The binder covers a mostly helical surface of a KaiC-like domain-containing protein from Methanomicrobiales, where hydrophobic side chains lie among serines, threonines and charged residues.

Target sequence: MEFKMGEDNKKIILALSPSRTYRENNLAMLKEVQKRDELRTIIICLNQPQSFLMDFYGKNGIDMNRVFFVDAITKYATGSAPKNIENCLFVSRPGDLTSMSIAVTSVINKFKNDKIIIFLDSVNALLIHTNSVNLTKFIHFIISKLRVLNISGIFLAVEKGLDPILLNQIMLFADEMVEFPDGSQQ

Starting minibinder: NEEKIEEIEDLNEELEDKLNDDNYFEVVEEIYDLVDEHGFGFDDMDSDGLDKIIKLIKKLIKKYS

The predicted pose of the binder on its target:
């Protein structure tokens, strides 16, 4: 089943992917998003850093001029961020959800005159750095801000990688849940 | 400026324990307004802007203690 978006929907989508096909499904979602003219994607990088995603998406036909990254990995992992990277805002500590919230707010305001969508990659990766309570606060803040501003959002998670209570809480905030099929017959 | 950014990150961790559904939006927006006056994100701010952020976060921690 392919991931599909409506043309005029301002929706908050929780997308569940099997771990085996996660990278393929991530790409498929961004391709579907870019079928909309002039839609800019703000990617919150918690699973793969900006440098990897830029190379991966660029090689696979994504228009990188319509992508902006909030990278919460590079400074955390290496202690520094590349200078003069125009398509990225770096955050030092992915567990600092206040800094993450401010970074997301800053990027939304930077592109306030554009059509934008938020793409979080991934909910599971946040749990490495924080607990379920603080994660829920952050997700609720982002979703609430998107709804007030009529901005769509996609929250990608690995299937079976979330505690059922947490999954249910996020599903209550979302408008729709999409499950990518497991291609394995086993 | 890296030392000041590290201080801000430590203060944000302390502030996060004070945040709830009643104050989260207002706190984030107040910090954001000051960041926006002085740059784009903390990494783009000058030393004066970072000093003001540190003072604001300390004030917010005290306010919600």
């Amino acid at each position: 089943m392919e991931f599909k978006m409506g043309e005029d929907n301002k929706k908050i989508i929780l997308a569940l992917s099997p771990s085996r096909t996660y990278r393929e499904n991530n790409l498929a979602m961004l391709k579907e998003v870019q079928k909309r003219d002039e839609l800019r994607t703000i990617i919150i990088c918690l699973n793969q850093p900006q440098s990897f995603l830029m190379d991966f998406y660029g090689k696979n036909g994504i228009d990188m001029n319509r992508v902006f990254f909030v990278d919460a990995i590079t400074k955390y992992a290496t202690g520094s961020a590349p200078k003069n990277i125009e398509n990225c805002l770096f955050v030092s500590r992915p567990g600092d959800l206040t800094s993450m919230s401010i970074a997301v707010t800053s990027v939304i305001n930077k592109f306030k005159n554009d059509k934008i969508i938020i793409f979080l990659d991934s909910v599971n990766a946040l749990l490495i750095h924080t607990n379920s309570v603080n994660l829920t606060k952050f997700i609720h803040f982002i979703i609430s801000k998107l709804r007030v501003l009529n901005i769509s959002g996609i929250f990608l998670a690995v299937e079976k990688g979330l505690d059922p209570i947490l999954l249910n809480q996020i599903m209550l905030f979302a408008d729709e849940m999409v499950e990518f099929p497991d291609g394995s017959q086993q | 400026n890296e030392e000041k950014i590290e201080e801000i990150e430590d203060l944000n961790e302390e502030l996060e324990d004070k945040l709830n559904d009643d104050n989260y939006f207002e706190v984030v927006e107040e910090i954001y307004d000051l960041v926006d006056e002085h740059g784009f994100g903390f990494d783009d701010m000058d030393s004066d802007g970072l000093d003001k952020i540190i003072k604001l976060i300390k004030k917010l921690i005290k306010k919600y203690s």

Nothing here is measured: all structures and effects on binding are computed predictions. Residues named with numbers up to 65 are the binder's, and higher numbers are the target's. Each mutant is built on, and compared with, the best design so far, and its mutations are kept only where stated.

Would you expect Phe25Val/Tyr32Gly to improve, impair or maintain binding?

Result: Likely impairs. In helix 2, Val25 keeps phenylalanine's contact with target Phe141 but loses Lys145. Tyr32 lay against Thr105, Ser106 and Asn109, hydrogen-bonding to the last, whereas glycine only grazes the surface. Lost packing and a more flexible helix may both contribute.

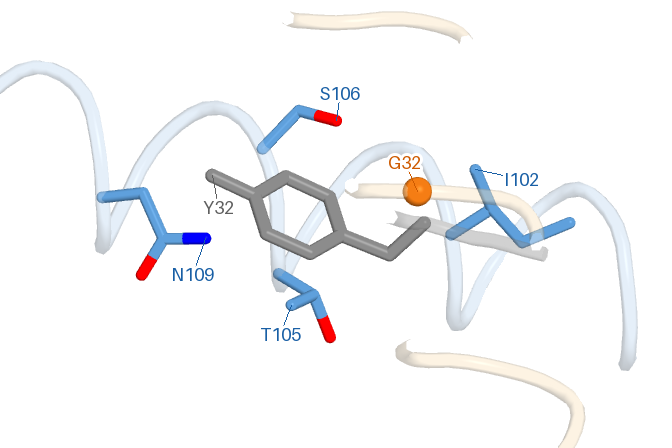
Tyr32Gly, with the old side chain gray, the new residue orange, and target Ile102, Thr105, Ser106 and Asn109 blue. Dashes in these pictures mark polar contacts in a single prediction; the description keeps to bonds found in a majority of the models.

What verdict describes the predicted binding consequence of Asn12Tyr/Phe40Asn?

Result: Decline. Helix 1 loses Asn12's hydrogen bonds to target Asp96 and Ser99, and loop residue 40 leaves the hydrophobic patch around Phe68, Leu89 and Val107. The binder settles differently, with Tyr12 on Ile102 and Asn40 at Arg93.

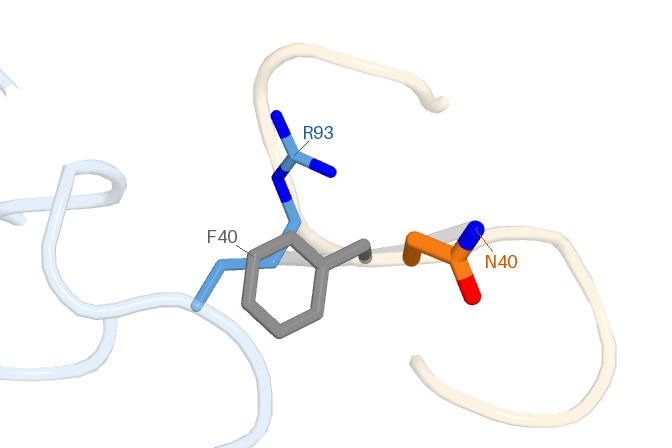
Phe40Asn near target Arg93, with the old binder laid onto the new pose.

Is the interaction likely to be reinforced by Asn12Gln/Tyr32Lys?

Result: No, likely badly undermined. The binder cannot be placed reliably, so its new contacts are unknown. Lengthening residue 12 may disturb its hydrogen bonds, and lysine lacks tyrosine's flat packing surface.

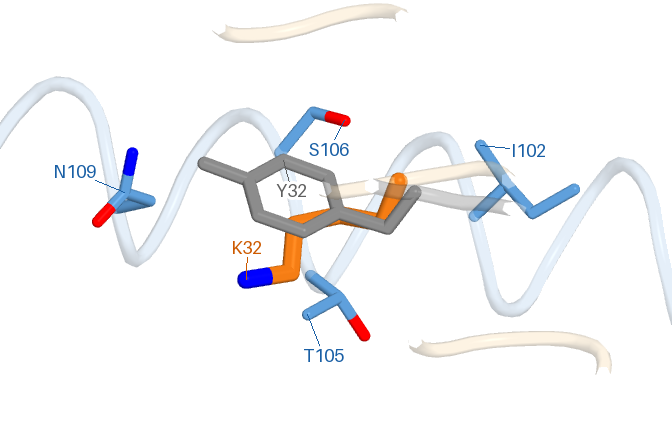
Tyr32Lys with target Ile102, Thr105, Ser106 and Asn109.

Does Ile5Val/Phe40Glu improve, impair or maintain predicted binding?

Result: Likely maintains. Ile5, in helix 1, only brushed target Ser92, and valine makes no lasting contact. Glu40 gives up the hydrophobic patch but forms a salt bridge with Lys110, which may compensate.

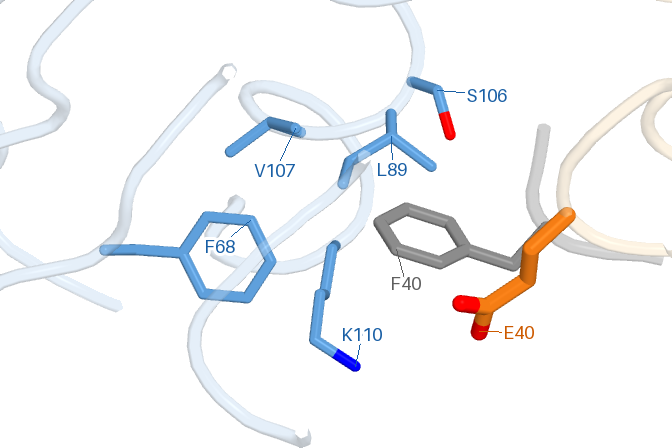
Phe40Glu with target Phe68, Leu89, Val107 and Lys110.

What is the computed effect of Phe25Asp/Phe40Lys?

Result: Decline, and a large one. No dependable binding arrangement emerges. Plausibly, aspartate suits target Phe141 poorly, while Lys40 brings a positive charge toward the positive Lys110.

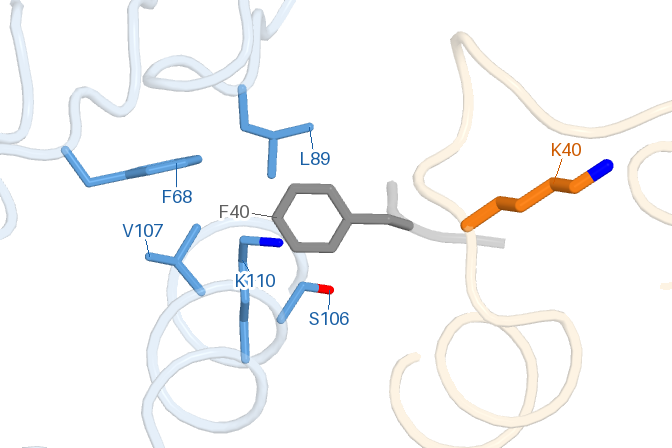
Phe40Lys laid onto the earlier design's pose, with target Phe68, Leu89, Val107 and Lys110.

Is Glu9Asp/Asp10Ala expected to reinforce the interaction?

Result: No, likely undermined. Both original helix 1 residues formed salt bridges with target Arg93, and Glu9 hydrogen-bonded to Ser92. The mutant's placement is uncertain, but shortening one acid and removing the other probably loosens this attachment.

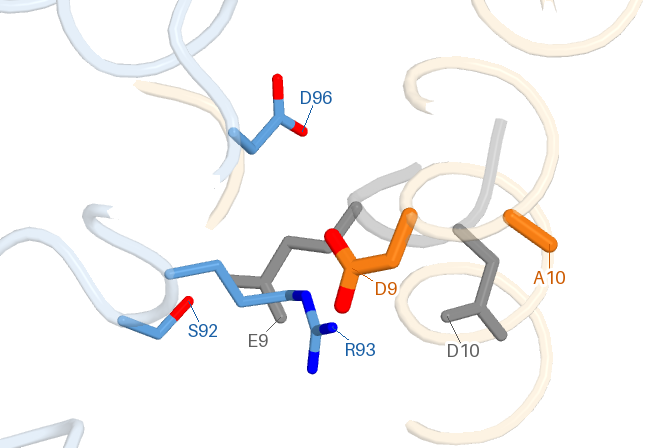
Glu9Asp/Asp10Ala with target Ser92, Arg93 and Asp96.

Would you expect Tyr24Phe/Phe42Tyr to improve, impair or maintain binding?

Result: Likely improves, greatly, and both mutations are kept. Without its hydroxyl, residue 24 in helix 2 loses a hydrogen bond to target Ser101 but nestles against Thr98 and Lys137 as well as Phe141. Loop residue 42 gains a hydroxyl and trades contact with Ile102 for a hydrogen bond to Ser99. Either ring, or both, may now suit its surroundings better.

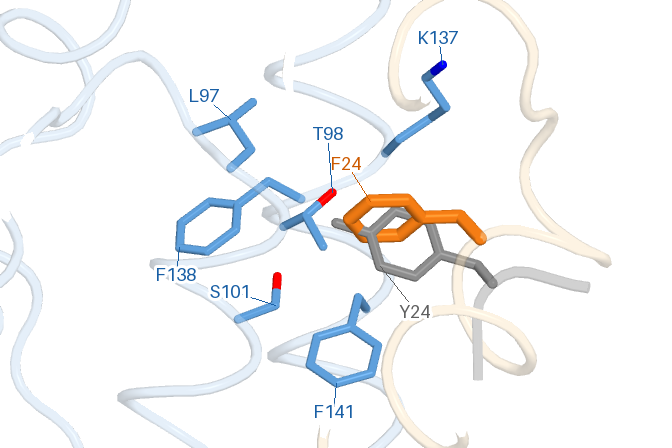
Tyr24Phe with target Thr98, Ser101, Lys137 and Phe141.

Which word sums up the predicted effect of Glu9Asn/Phe25Tyr?

Result: Decline, a steep one. Asparagine cannot form Glu9's salt bridge with target Arg93, and Tyr25 adds a polar group to a ring that rested on Phe141 and Ser144. Without a trustworthy structure, the cause remains open.

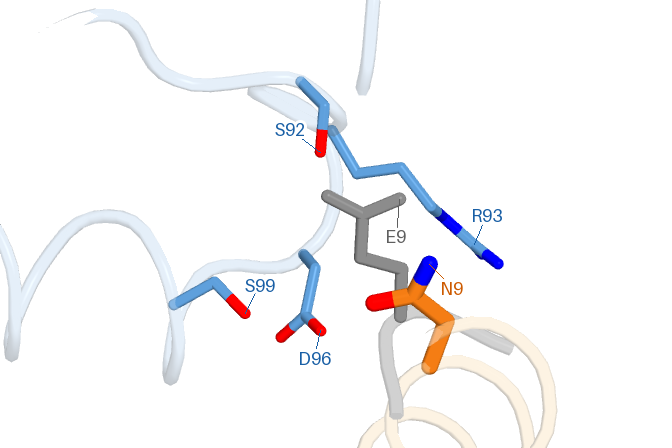
Glu9Asn with target Ser92, Arg93, Asp96 and Ser99.

Is the modelled interaction reinforced by Phe24Leu/Tyr32Ala?

Result: No, likely severely undermined. Leu24 retains only target Phe141, and Ala32 only Thr105, with the hydrogen bond to Asn109 gone. The smaller side chains probably cover too little of the target's helices.

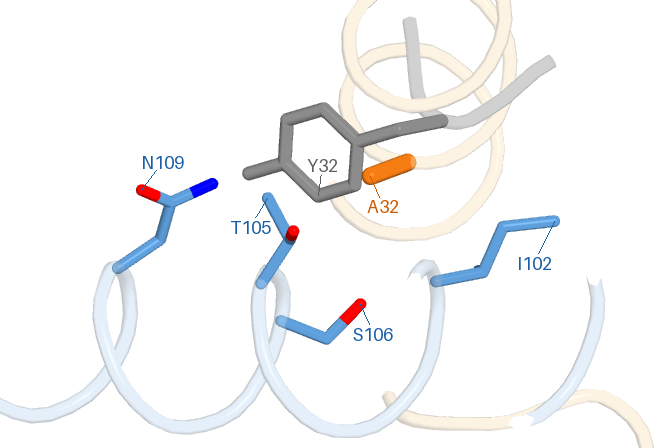
Tyr32Ala with target Ile102, Thr105, Ser106 and Asn109.

Does Ile31Leu/Leu60His improve, impair or maintain predicted binding?

Result: Likely improves, and both mutations carry forward. Leu31, in helix 2, rests on target Ile102 as isoleucine did, while residue 60, in helix 3, has no consistent target contact before or after. Glu16 gains hydrogen bonds to Thr98, suggesting a subtle shift, but the mutated residues' own contacts do not explain the gain.

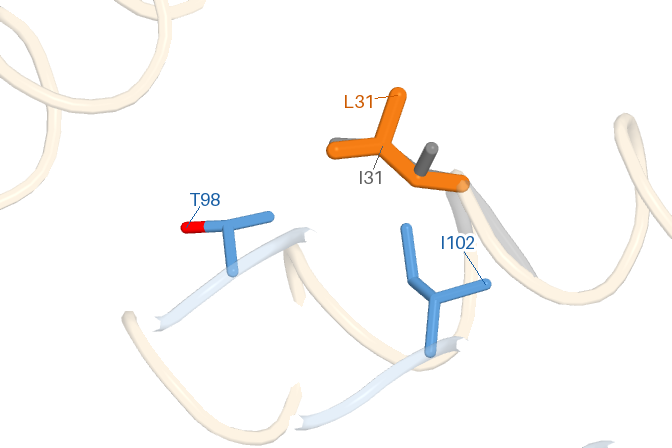
Ile31Leu with target Thr98 and Ile102.

What is the expected consequence of Asp17Ala/Asp36Leu?

Result: Decline, by a wide margin. Ala17, in helix 1, loses the hydrogen bond to target Asn134. Leu36, in helix 2, only skims Asn109, as aspartate did, so its hydrophobic surface probably stays exposed. Tyr42 also loses its hold on Ser99.

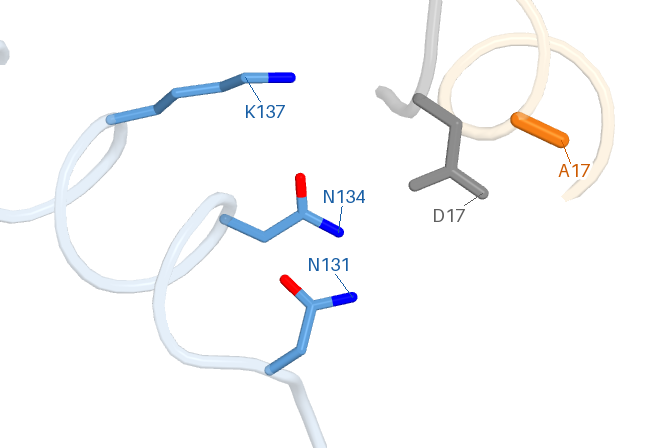
Asp17Ala with target Asn131, Asn134 and Lys137.

Is Glu16Asp/Phe40Tyr predicted to reinforce the interaction?

Result: No, likely greatly undermined. The shorter Asp16, in helix 1, stops packing against target Leu97 and loses the hydrogen bond to Thr98's backbone. Tyr40 keeps Leu89 and Ser106 but loses Phe68, Val107 and Lys110. Unlike the earlier glutamate, it offers no salt bridge in return, which may matter.

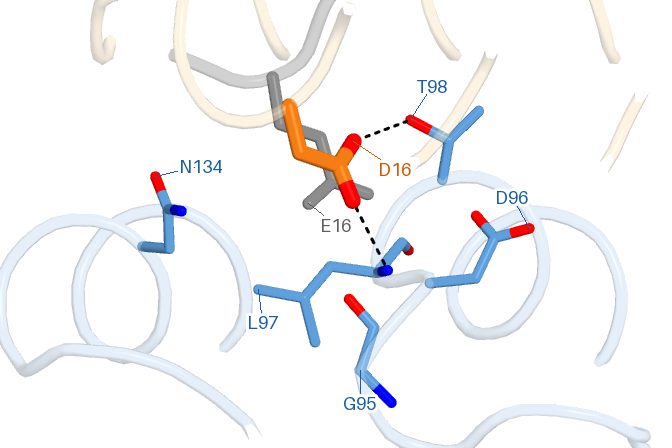
Glu16Asp with target Asp96, Leu97 and Thr98.

Would you expect Leu19Tyr/Tyr32Thr to improve, impair or maintain binding?

Result: Likely maintains. Loop residue 19 swaps a hydrogen bond from its backbone to target Lys137 for one to Thr98. Thr32 touches only Thr105, but binder Asp36 now hydrogen-bonds to Ser106 and Asn109, perhaps covering for the missing ring.

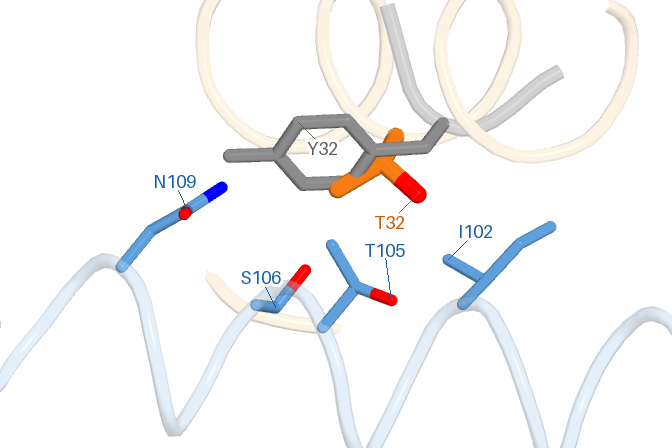
Tyr32Thr with target Ile102, Thr105, Ser106 and Asn109.

What verdict fits the computed effect of Glu29Asn/Tyr32Asn?

Result: Decline, a large one. In helix 2, Glu29's salt bridge with target Lys145 becomes a hydrogen bond. Asn32 still touches Ile102 and Thr105 and hydrogen-bonds to Ser106, but loses Asn109. The new bonds apparently cannot replace a charge pair and a ring together.

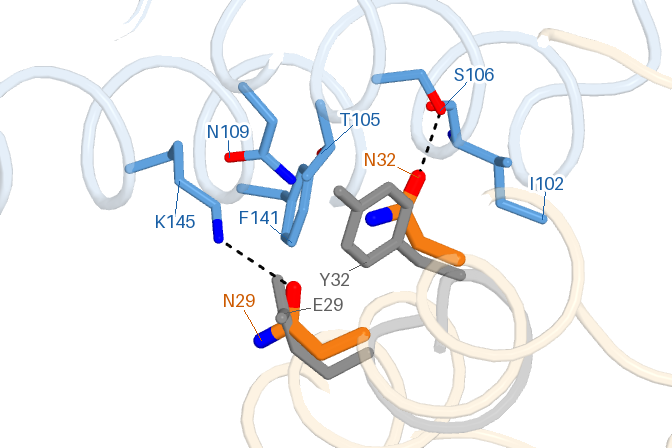
Glu29Asn/Tyr32Asn with target Ile102, Thr105, Ser106, Asn109 and Lys145.

Is the modelled interaction reinforced by Glu9Thr/Leu31Ala?

Result: No, likely sharply undermined. Thr9 touches target Arg93 but loses the salt bridge and the hydrogen bond to Ser92. Binder Asp10 and Glu13 also lose their bridges to Arg93. Ala31 still meets Ile102, presumably with less surface.

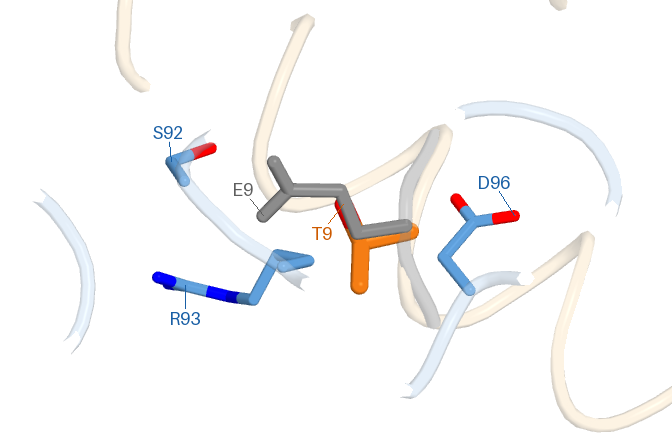
Glu9Thr with target Ser92, Arg93 and Asp96.

Does Glu9Asn/Asp46Ser improve, impair or maintain predicted binding?

Result: Likely improves, and both mutations are kept. Asn9 gives up the salt bridge to target Arg93 but keeps the Ser92 hydrogen bond and adds one to Asp96, whose negative charge sat close to glutamate's. Loop residue 46 makes no lasting target contact either way. Relieved repulsion is a plausible explanation, and the earlier decline with Glu9Asn may reflect Phe25Tyr or the different background.

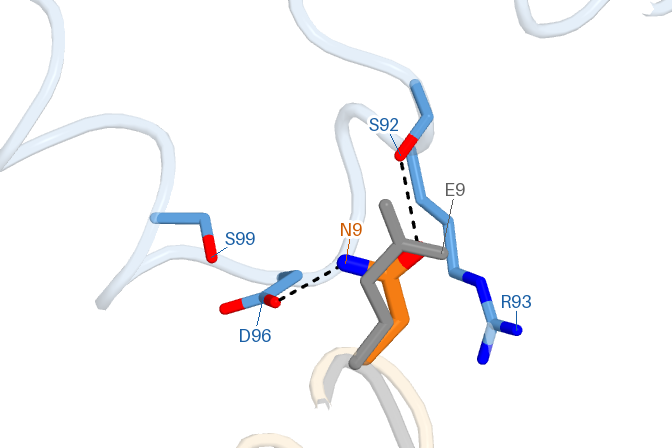
Glu9Asn with target Ser92, Arg93, Asp96 and Ser99.

The best design overall carries Glu9Asn/Tyr24Phe/Ile31Leu/Phe42Tyr/Asp46Ser/Leu60His. It is predicted to bind far better than the starting design, with a confidently modelled interface.

Final sequence: NEEKIEEINDLNEELEDKLNDDNFFEVVEELYDLVDEHGFGYDDMSSDGLDKIIKLIKKHIKKYS

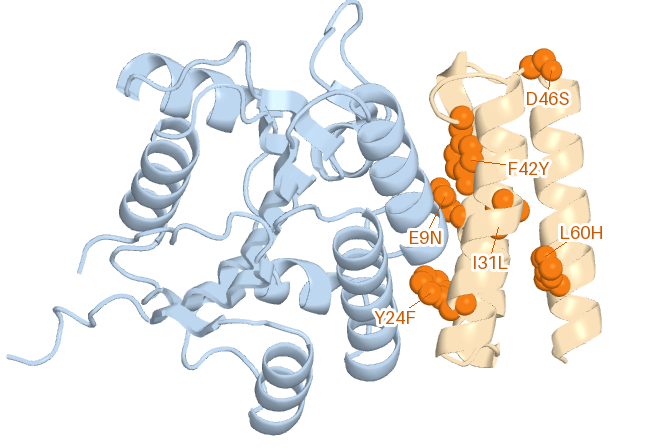
The final complex, target pale blue and binder pale orange, with side chains that differ from the start as orange spheres.

Because mutations came in pairs, preferences at single positions are inferences. Along helix 1, the predictions favor polar side chains: Asn9 and Asn12 by target Asp96, acids at 10 and 13 for Arg93, the long Glu16 for Leu97 and Thr98, and Asp17 for Asn134. Along helix 2, they favor hydrophobic packing, with Phe24, Phe25 and Val28 around target Phe141 and Leu31 and Tyr32 over Ile102, plus Glu29 paired with Lys145. In the following loop, they favor Phe40 on the hydrophobic patch, Tyr42 at Ser99 and Asp43 at Lys75.

The predictions generally disfavor shrinking the interface rings, making residue 25 more polar, or removing acidic contacts without replacement. Glu40 and Thr32 are tolerated in mutants that gain polar contacts nearby, so avoid giving up a contact unless another can take its place.